# Side-chain swaps in a nanobody against a Nitrospinota DUF4325 protein

The starting design is a 115-residue nanobody (VHH) set against a mostly helical surface of its target, a DUF4325 domain-containing protein from Nitrospinota. All structures and changes in binding described here come from prediction, not experiment.

Target sequence: MKIKLAEVIGEQLASIDDGKKLFDLLMPVMKEKQNAVLDLSGVKTLLTPFLHGGIGPLFDFYDKGMIMARLSIANASAEQLKKINEYIDNTDRRDTQSTHREIMEDLFDEDDLNDLGM

Starting nanobody: QVQLQESGGGLVQAGGSLRLSCAASGSISDDVFWTWYRQAPGKQREWVATMEPGGILDYASSVEGRFTLSRDNAKNTVYLQMNSLKPEDTAVYYCNLESEEDNYWGQGTQVTVSS

Co-folded model of the target and the binder:
């Protein structure tokens, strides 16, 4: 499924509410184990609140590996792609580090956790 | 319900500084985005800076290094420290507070930078 964000949502992708429109499009794709292509042609502004509304909630249901396997980005500038990748990495690190650190502290040596640099 | 009040705008000479405040009245959750936008006459609204939940800061390239966000949790207030101001920074500055359930805007404060 190819989603032209500027046509479907708008050229300024700035708000959580606009992000929810993206989430509503992506959730059926993820449920049916299908692929989505986000086409950033014509997008002038891409902000973290939009990504928080659109991509962030997927992490409540799917891990990073599943999301990245199903979601691809087309026609993004280097800056836009960096912002998307940083958002995904920061959101995954928060979930992964919280879960794994708690488990690791219960099960594994503290020195191993310190070697991860967290 | 939440109301936002911007203050601190005014007239300043190029190279000068201003500190904008956005004070929120009412109860605010921890999972909010505080965003400053600006709009010059006849131009589209422009993103300036955002404070994410957890305190992560992001700035437009046109202001990075010159503008700084900060927060006073006791006063429910976000500040925009604007240094090295340029005539291009002249605009009405708007504060926005958004969460998954709420979206609030202030009425704006005018900043005018004379050359």
């Amino acid at each position: 499924m190819k989603i032209k964000l500027a046509e479907v949502i708008g050229e300024q992708l700035a708000s959580i509410d606009d992000g929810k429109k993206l989430f509503d499009l992506l959730m059926p794709v993820m449920k049916e184990k299908q692929n989505a292509v986000l086409d950033l042609s014509g997008v002038k502004t891409l902000l973290t609140p939009f990504l928080h509304g659109g991509i962030g909630p997927l992490f409540d249901f799917y891990d990073k590996g599943m999301i990245m396997a199903r979601l691809s980005i087309a026609n993004a500038s280097a800056e836009q792609l960096k912002k998307i990748n940083e958002y995904i990495d920061n959101t995954d690190r928060r979930d992964t580090q919280s879960t794994h650190r708690e488990i690791m502290e219960d099960l594994f040596d503290e020195d191993d956790l310190n070697d991860l640099g967290m | 319900q939440v109301q936002l009040q911007e203050s601190g705008g005014g007239l300043v000479q190029a190279g000068g500084s201003l500190r904008l405040s956005c004070a929120a009245s009412g109860s605010i959750s921890d999972d909010v985005f505080w965003t400053w936008y600006r709009q010059a006459p006849g131009k589209q609204r422009e993103w300036v800076a955002t404070m994410e939940p957890g305190g992560i800061l992001d700035y437009a390239s046109s202001v990075e290094g010159r503008f700084t966000l900060s927060r006073d949790n006791a006063k429910n207030t976000v500040y925009l420290q604007m240094n090295s101001l340029k005539p291009e920074d002249t605009a009405v500055y708007y504060c926005n507070l958004e969460s998954e359930e709420d979206n609030y805007w202030g009425q704006g404060t005018q900043v005018t930078v004379s050359s």

Residues are numbered sequentially along each chain, not by an antibody scheme. In the starting model, the binder's Phe33, in CDR1, nestles among target Ile16, Thr48, Pro49 and His52, and its framework Trp47 rests against target Leu47. From CDR2, Glu52 touches and hydrogen-bonds to target Thr48, while Asp58 forms a salt bridge with target Lys83.

In CDR3, Glu98 lies against target Ser15 and Ile16 and hydrogen-bonds to the backbone of Ile16 and Asp17, close to the negative charge of that aspartate. Binder Glu100 makes a backbone hydrogen bond with target Lys20.

Each variant is built from and compared with the parent sequence, meaning the best design up to that point. Swaps always refer to the binder.

## p.Phe33Arg

The swap p.Phe33Arg is expected to hurt binding. Phenylalanine offers a flat, nonpolar face to target Ile16, Thr48, Pro49 and His52, whereas arginine brings a charge that is costly to take out of water. That mismatch is a plausible cause, but the variant cannot be placed reliably on the target, so its contacts are unknown.

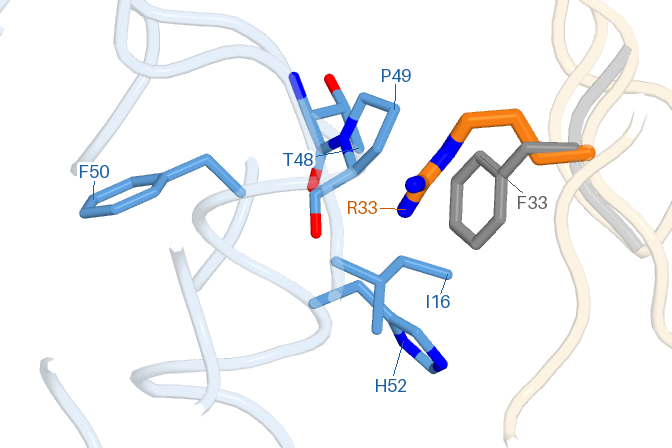
The swap p.Phe33Arg is overlaid on the parent's pose, with the old side chain gray, the new one orange, and target Ile16, Thr48, Pro49, Phe50 and His52 blue. In every panel, a dashed line is a polar contact in that particular model; the text counts only contacts that most of the models share.

## p.Phe33Trp/p.Asp58Gln

Predicted binding is weaker with p.Phe33Trp/p.Asp58Gln. Tryptophan keeps position 33 aromatic but may be too bulky for the space beside target Pro49, and neutral glutamine cannot reproduce the salt bridge to target Lys83. No dependable model of the complex emerges, and either swap could be responsible.

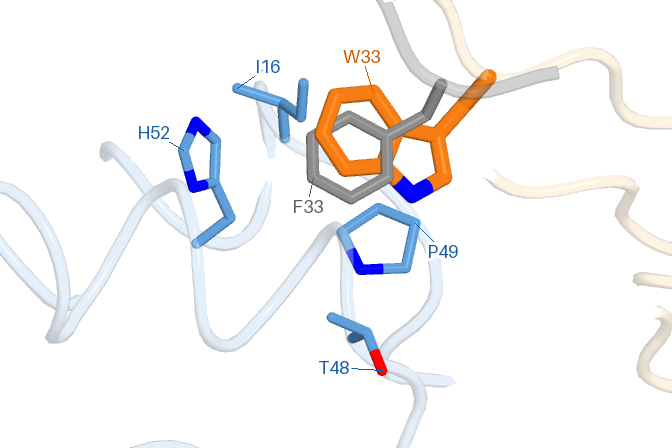
The swap p.Phe33Trp is shown with target Ile16, Thr48, Pro49 and His52.

## p.Glu98Thr/p.Glu100Tyr

The CDR3 pair p.Glu98Thr/p.Glu100Tyr is predicted to be deleterious. Threonine may be too short to reach the backbone of target Ile16 and Asp17 as Glu98 does, while tyrosine adds a large ring near target Lys20. How this variant sits is uncertain, and the two effects cannot be separated.

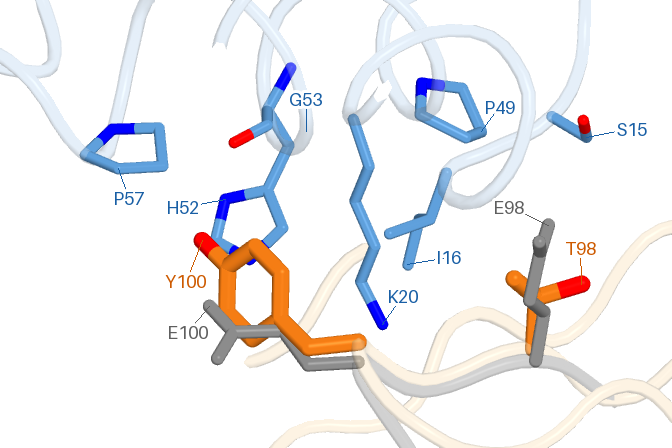
The swaps p.Glu98Thr/p.Glu100Tyr are overlaid on the parent's pose near target Ser15, Ile16, Lys20 and His52.

## p.Phe33Tyr/p.Asp58Glu

With p.Phe33Tyr/p.Asp58Glu, predicted affinity decreases. Both swaps are conservative: one adds a hydroxyl to the ring beside target Ile16 and Pro49, and the other lengthens the acid facing target Lys83 by a methylene. Even so, the nanobody finds no convincing placement, leaving no new contacts to explain the loss.

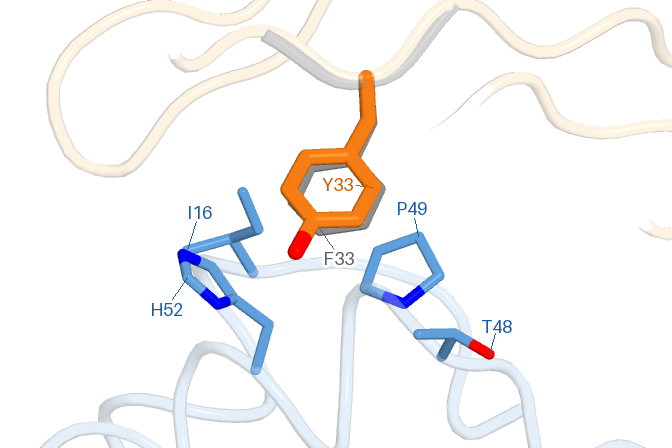
The swap p.Phe33Tyr is superimposed on the parent's pose among target Ile16, Thr48, Pro49 and His52.

## p.Phe33Ser/p.Ser99Leu

Predicted affinity is lower for p.Phe33Ser/p.Ser99Leu. Serine at 33 gives up the ring that covers target Ile16 and Pro49, and leucine adds nonpolar bulk at 99, where the parent only grazes target Ile16. Losing the ring is a reasonable suspect, although the paired swaps and an unresolved binding arrangement leave that unproven.

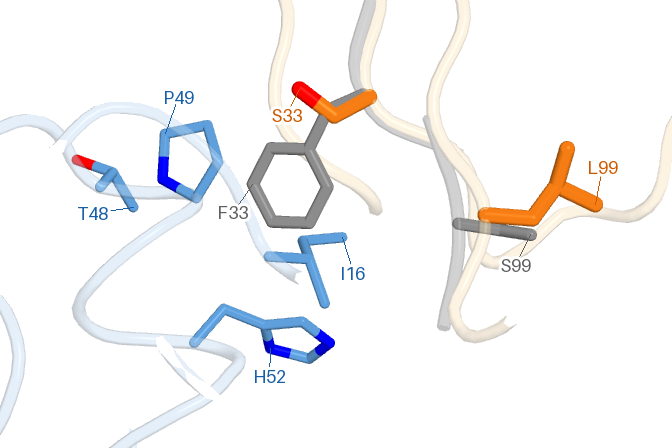
The swaps p.Phe33Ser/p.Ser99Leu are laid onto the parent's pose with target Ile16, Thr48, Pro49 and His52.

## p.Asp58Arg

The charge reversal p.Asp58Arg weakens predicted binding. Aspartate pairs with target Lys83, so arginine probably turns an attraction into a repulsion. This is an inference from the parent's structure, since the variant's own position is poorly defined. The starting design remains the parent sequence.

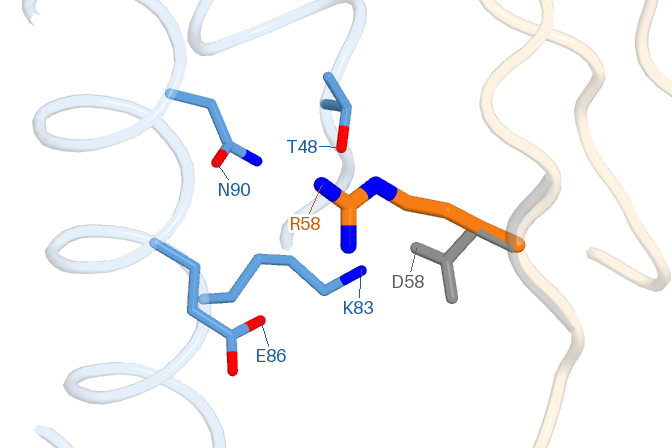
The swap p.Asp58Arg is overlaid on the parent's pose beside target Thr48, Lys83, Glu86 and Asn90.

## p.Glu100Gln

Predicted binding is far stronger with p.Glu100Gln. The backbone hydrogen bond with target Lys20 persists, and glutamine now also lies against target His52, hydrogen-bonding to both its side chain and its backbone.

Glutamine has nearly the shape of glutamate, but its amide is uncharged and can donate hydrogen bonds. It probably settles against the target more easily because no charge has to be stripped of water. This variant becomes the parent sequence.

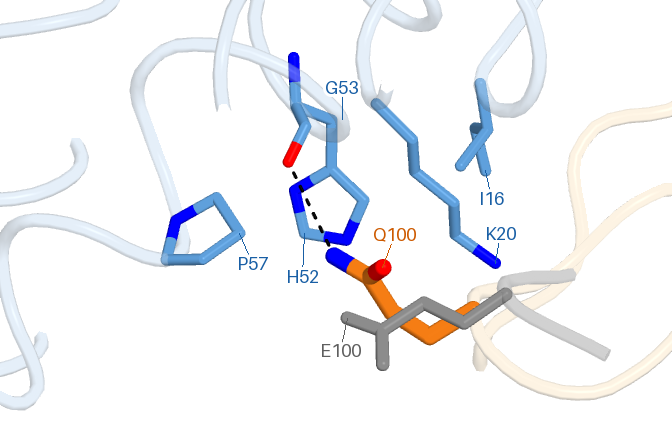
The swap p.Glu100Gln is shown with target Ile16, Lys20, His52, Gly53 and Pro57.

## p.Asp58Glu/p.Gln100Leu

The combination p.Asp58Glu/p.Gln100Leu is expected to help. Binder Glu58 preserves the salt bridge with target Lys83. Binder Leu100 gives up the hydrogen bonds to target His52 but still leans on that residue and keeps the backbone bond with target Lys20.

Those bonds to the histidine therefore appear dispensable. The gain could come from leucine's nonpolar surface, glutamate's longer reach, or both. Both swaps are carried forward.

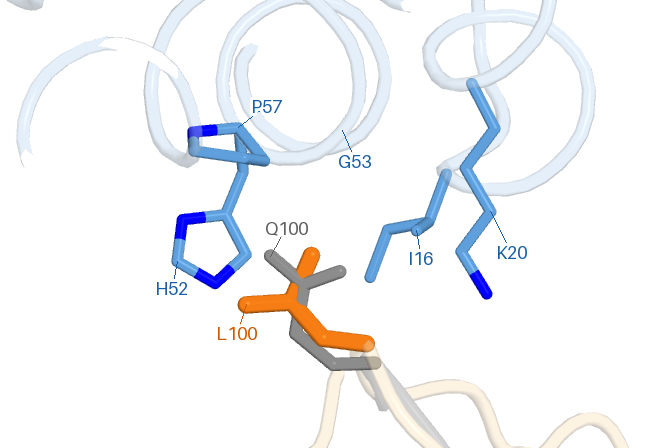
The swap p.Gln100Leu appears beside target Ile16, Lys20, His52, Gly53 and Pro57.

## p.Phe33Leu/p.Leu100Tyr

Predicted affinity falls sharply with p.Phe33Leu/p.Leu100Tyr. Leucine at 33 still meets target Ile16 and Pro49 but no longer reaches Thr48 or His52. Tyrosine at 100 retains the backbone bond, yet leaves target His52 to lie against Lys20 and Pro57.

Elsewhere, backbone hydrogen bonds from framework Arg45 and Trp47 to target Gln12 disappear. Withdrawing from the histidine at both positions may loosen the wider interface, though neither swap can be blamed alone.

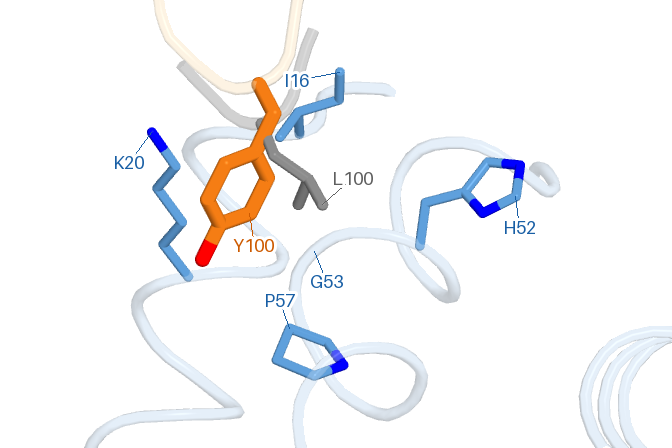
The swap p.Leu100Tyr is drawn with target Ile16, Lys20, His52, Gly53 and Pro57.

## p.Glu52Asp

In CDR2, p.Glu52Asp is predicted to be deleterious. Glutamate touches and hydrogen-bonds to target Thr48, whereas the shorter aspartate makes no lasting contact, suggesting that reach matters here. Binder Glu58 picks up hydrogen bonds to target Thr48 and binder Thr50 settles against target Pro49, but these apparently do not compensate.

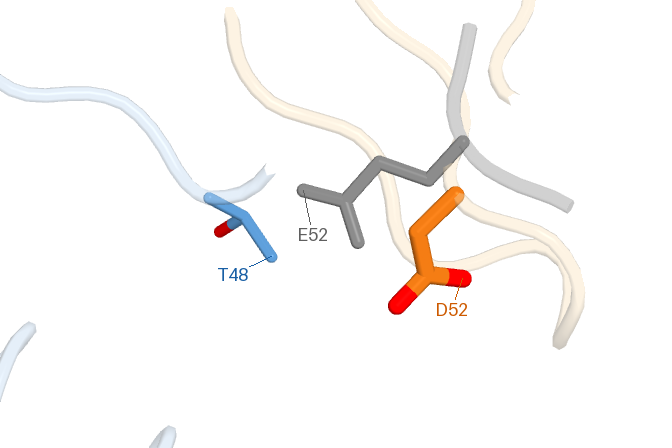
The swap p.Glu52Asp is shown next to target Thr48.

## p.Ser99Arg/p.Asn103Arg

The double swap p.Ser99Arg/p.Asn103Arg makes predicted binding much weaker. Serine at 99 only brushes target Ile16, and arginine does little more, skimming Ile16 and Lys20. At 103, also in CDR3, a hydrogen bond to target Asp17 becomes a salt bridge with close side-chain contact, and binder Glu98 no longer sits near that aspartate's charge.

These contacts look favorable and do not explain the result. A new salt bridge in a model is no guarantee of a better design.

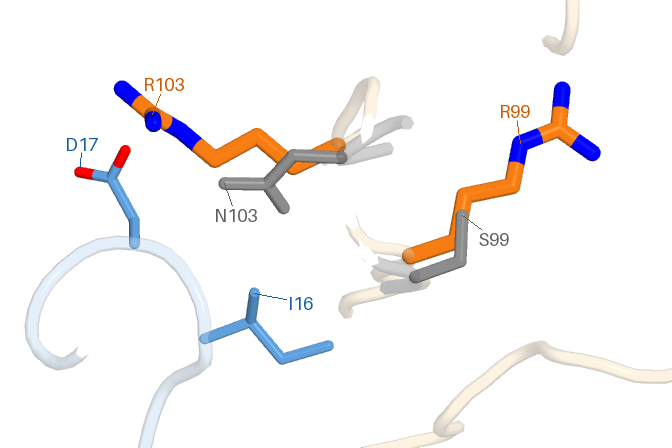
The swaps p.Ser99Arg/p.Asn103Arg are shown with target Ile16 and Asp17.

## p.Phe33Thr

On its own, p.Phe33Thr is expected to hurt considerably. A small, branched, partly polar side chain probably cannot span target Ile16, Thr48, Pro49 and His52 as the phenyl ring does. The prediction offers no trustworthy bound arrangement in which to check this.

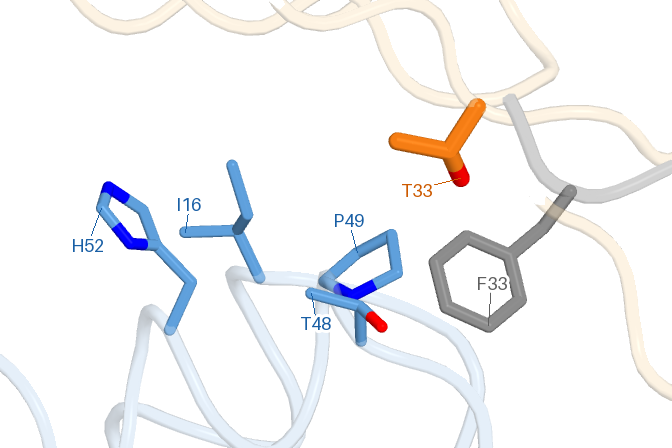
The swap p.Phe33Thr appears among target Ile16, Thr48, Pro49 and His52.

## p.Thr50Leu

Predicted affinity increases with p.Thr50Leu. Threonine at this CDR2 position makes only glancing contact with target Leu47 and Pro49, while leucine fits against both. The longer hydrocarbon side chain likely shields more of this nonpolar patch from water. The swap joins Glu58 and Leu100 in the parent sequence.

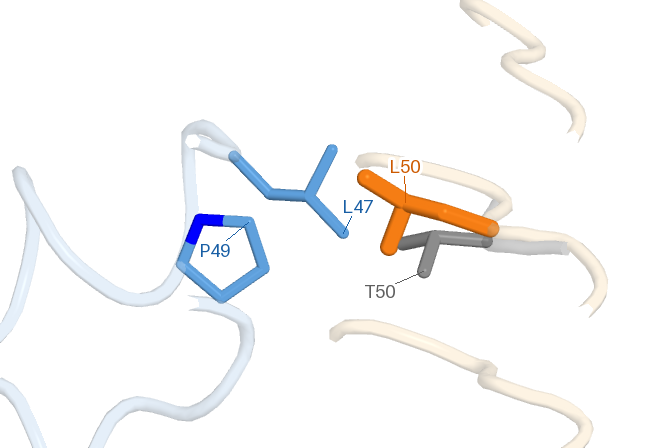
The swap p.Thr50Leu is shown with target Leu47 and Pro49.

## p.Glu98Asp

Shortening the acid through p.Glu98Asp lowers predicted affinity. Aspartate still touches target Ile16 and bonds to its backbone, but loses the contact with Ser15 and the bond to the Asp17 backbone. Binder Asn103 also loses its hydrogen bond to target Asp17. Glutamate's extra length seems to bring the carboxylate to the start of the target helix, where exposed backbone NH groups typically welcome an acceptor.

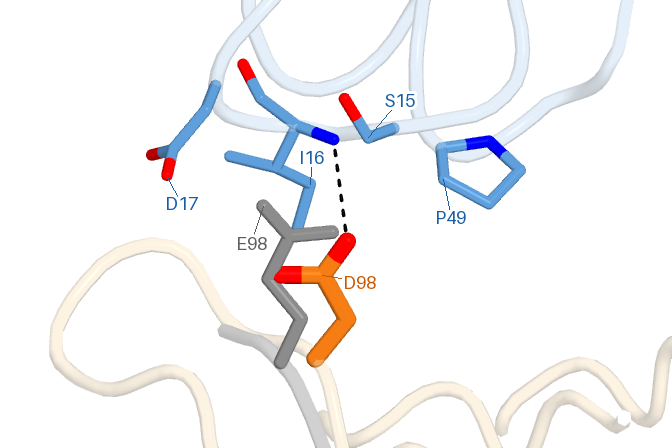
The swap p.Glu98Asp is drawn beside target Ser15, Ile16, Asp17 and Pro49.

## p.Glu98Gly

The swap p.Glu98Gly is predicted to be strongly deleterious. Without a side chain, position 98 loses its hydrogen bonds to the target backbone and scarcely reaches target Ile16. Glycine may also make CDR3 floppier. Any relief from removing a negative charge near target Asp17 appears to be heavily outweighed.

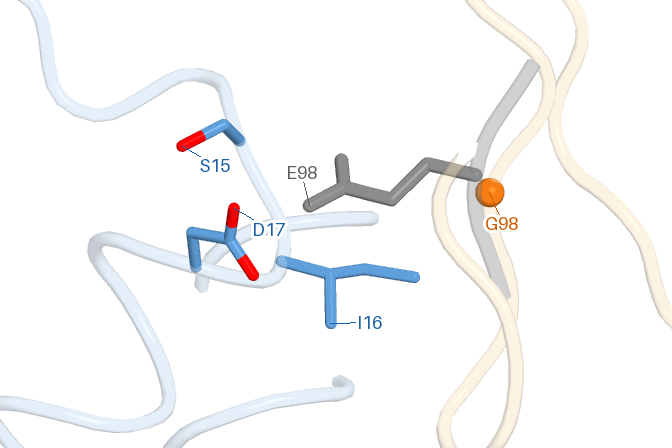
The swap p.Glu98Gly is shown with target Ser15, Ile16 and Asp17.

## p.Phe33Tyr/p.Leu100Val

For p.Phe33Tyr/p.Leu100Val, predicted binding is weaker. Tyrosine stays against target Ile16, Pro49 and His52 but loses Thr48. Valine keeps the backbone bond with target Lys20 without reaching His52, and the nanobody shifts on the target. The added hydroxyl, the shorter side chain at 100, or both could account for the decline.

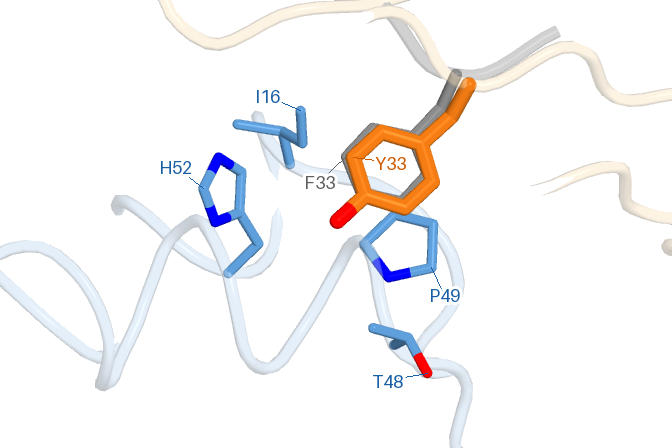
The swap p.Phe33Tyr is drawn with target Ile16, Thr48, Pro49 and His52.

## p.Ser99Asn/p.Leu100Thr

Together, p.Ser99Asn/p.Leu100Thr are expected to hurt. Asparagine at 99, like serine, hardly engages target Ile16. Threonine at 100 preserves the backbone bond with target Lys20 but drops the contact with His52. That missing contact is a plausible cause, although an effect of Asn99 on the binder's loop cannot be excluded.

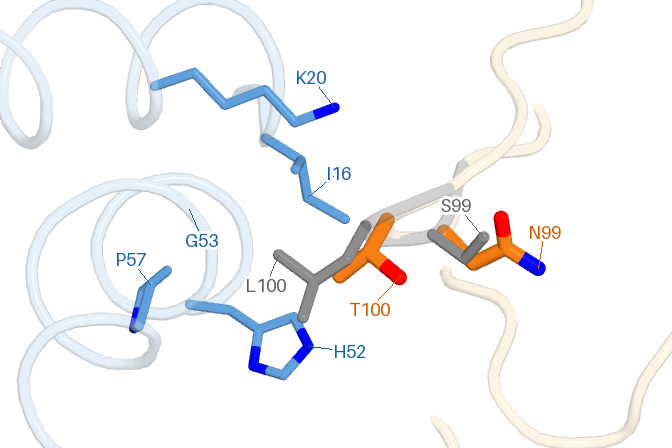
The swaps p.Ser99Asn/p.Leu100Thr appear with target Ile16, Lys20, His52, Gly53 and Pro57.

## p.Leu100Lys

Predicted affinity is far lower with p.Leu100Lys. Like leucine, lysine rests on target His52 and keeps the backbone bond with Lys20, so the contacts alone do not explain the drop. Its positive charge may be repelled by target Lys20 or be costly to bury. Since glutamate also fares much worse than glutamine here, the site seems to disfavor charge of either sign.

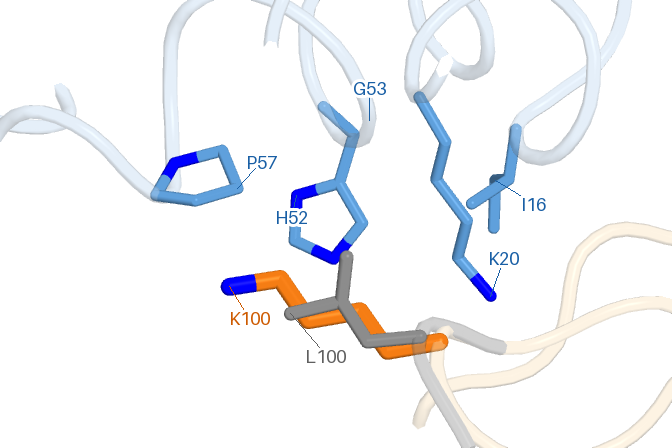
The swap p.Leu100Lys is shown with target Ile16, Lys20, His52, Gly53 and Pro57.

## p.Thr50Leu/p.Asp58Glu/p.Glu100Leu

The best design overall differs from the start by p.Thr50Leu/p.Asp58Glu/p.Glu100Leu. Its predicted binding is far stronger than the starting design's, and its interface is modelled with confidence.

Final nanobody: QVQLQESGGGLVQAGGSLRLSCAASGSISDDVFWTWYRQAPGKQREWVALMEPGGILEYASSVEGRFTLSRDNAKNTVYLQMNSLKPEDTAVYYCNLESLEDNYWGQGTQVTVSS

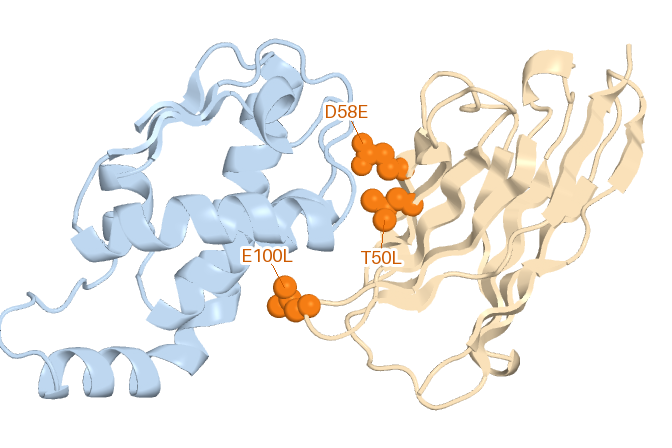
The whole final complex is shown with the target pale blue, the binder pale orange, and the side chains of p.Thr50Leu/p.Asp58Glu/p.Glu100Leu as orange spheres.

## What this target wants from a binder

The predictions favor a closely fitted nonpolar center. Binder Phe33 spans target Ile16, Thr48, Pro49 and His52, and binder Leu50 covers target Leu47 and Pro49. Position 100 does best with an uncharged side chain that reaches target His52, such as leucine or glutamine.

Around that center, the models favor acids with enough reach: Glu52 for target Thr48, and Glu98 for the backbone of target Ile16 and Asp17. At 58, either acid pairs with target Lys83. In the final model, framework Arg45 and Trp47 also bond through their backbones to target Gln12, binder Trp47 lies over target Thr45 and Leu47, and binder Asn103 bonds to target Asp17, though none of these positions is tested alone.

The predictions argue against shortening Glu52 or Glu98, reversing the charge at 58, placing a charge at 100, or adding arginines at 99 and 103 together. They also consistently favor keeping Phe33: every variant that replaces it has weaker predicted binding, although only arginine and threonine are tried there without a second swap.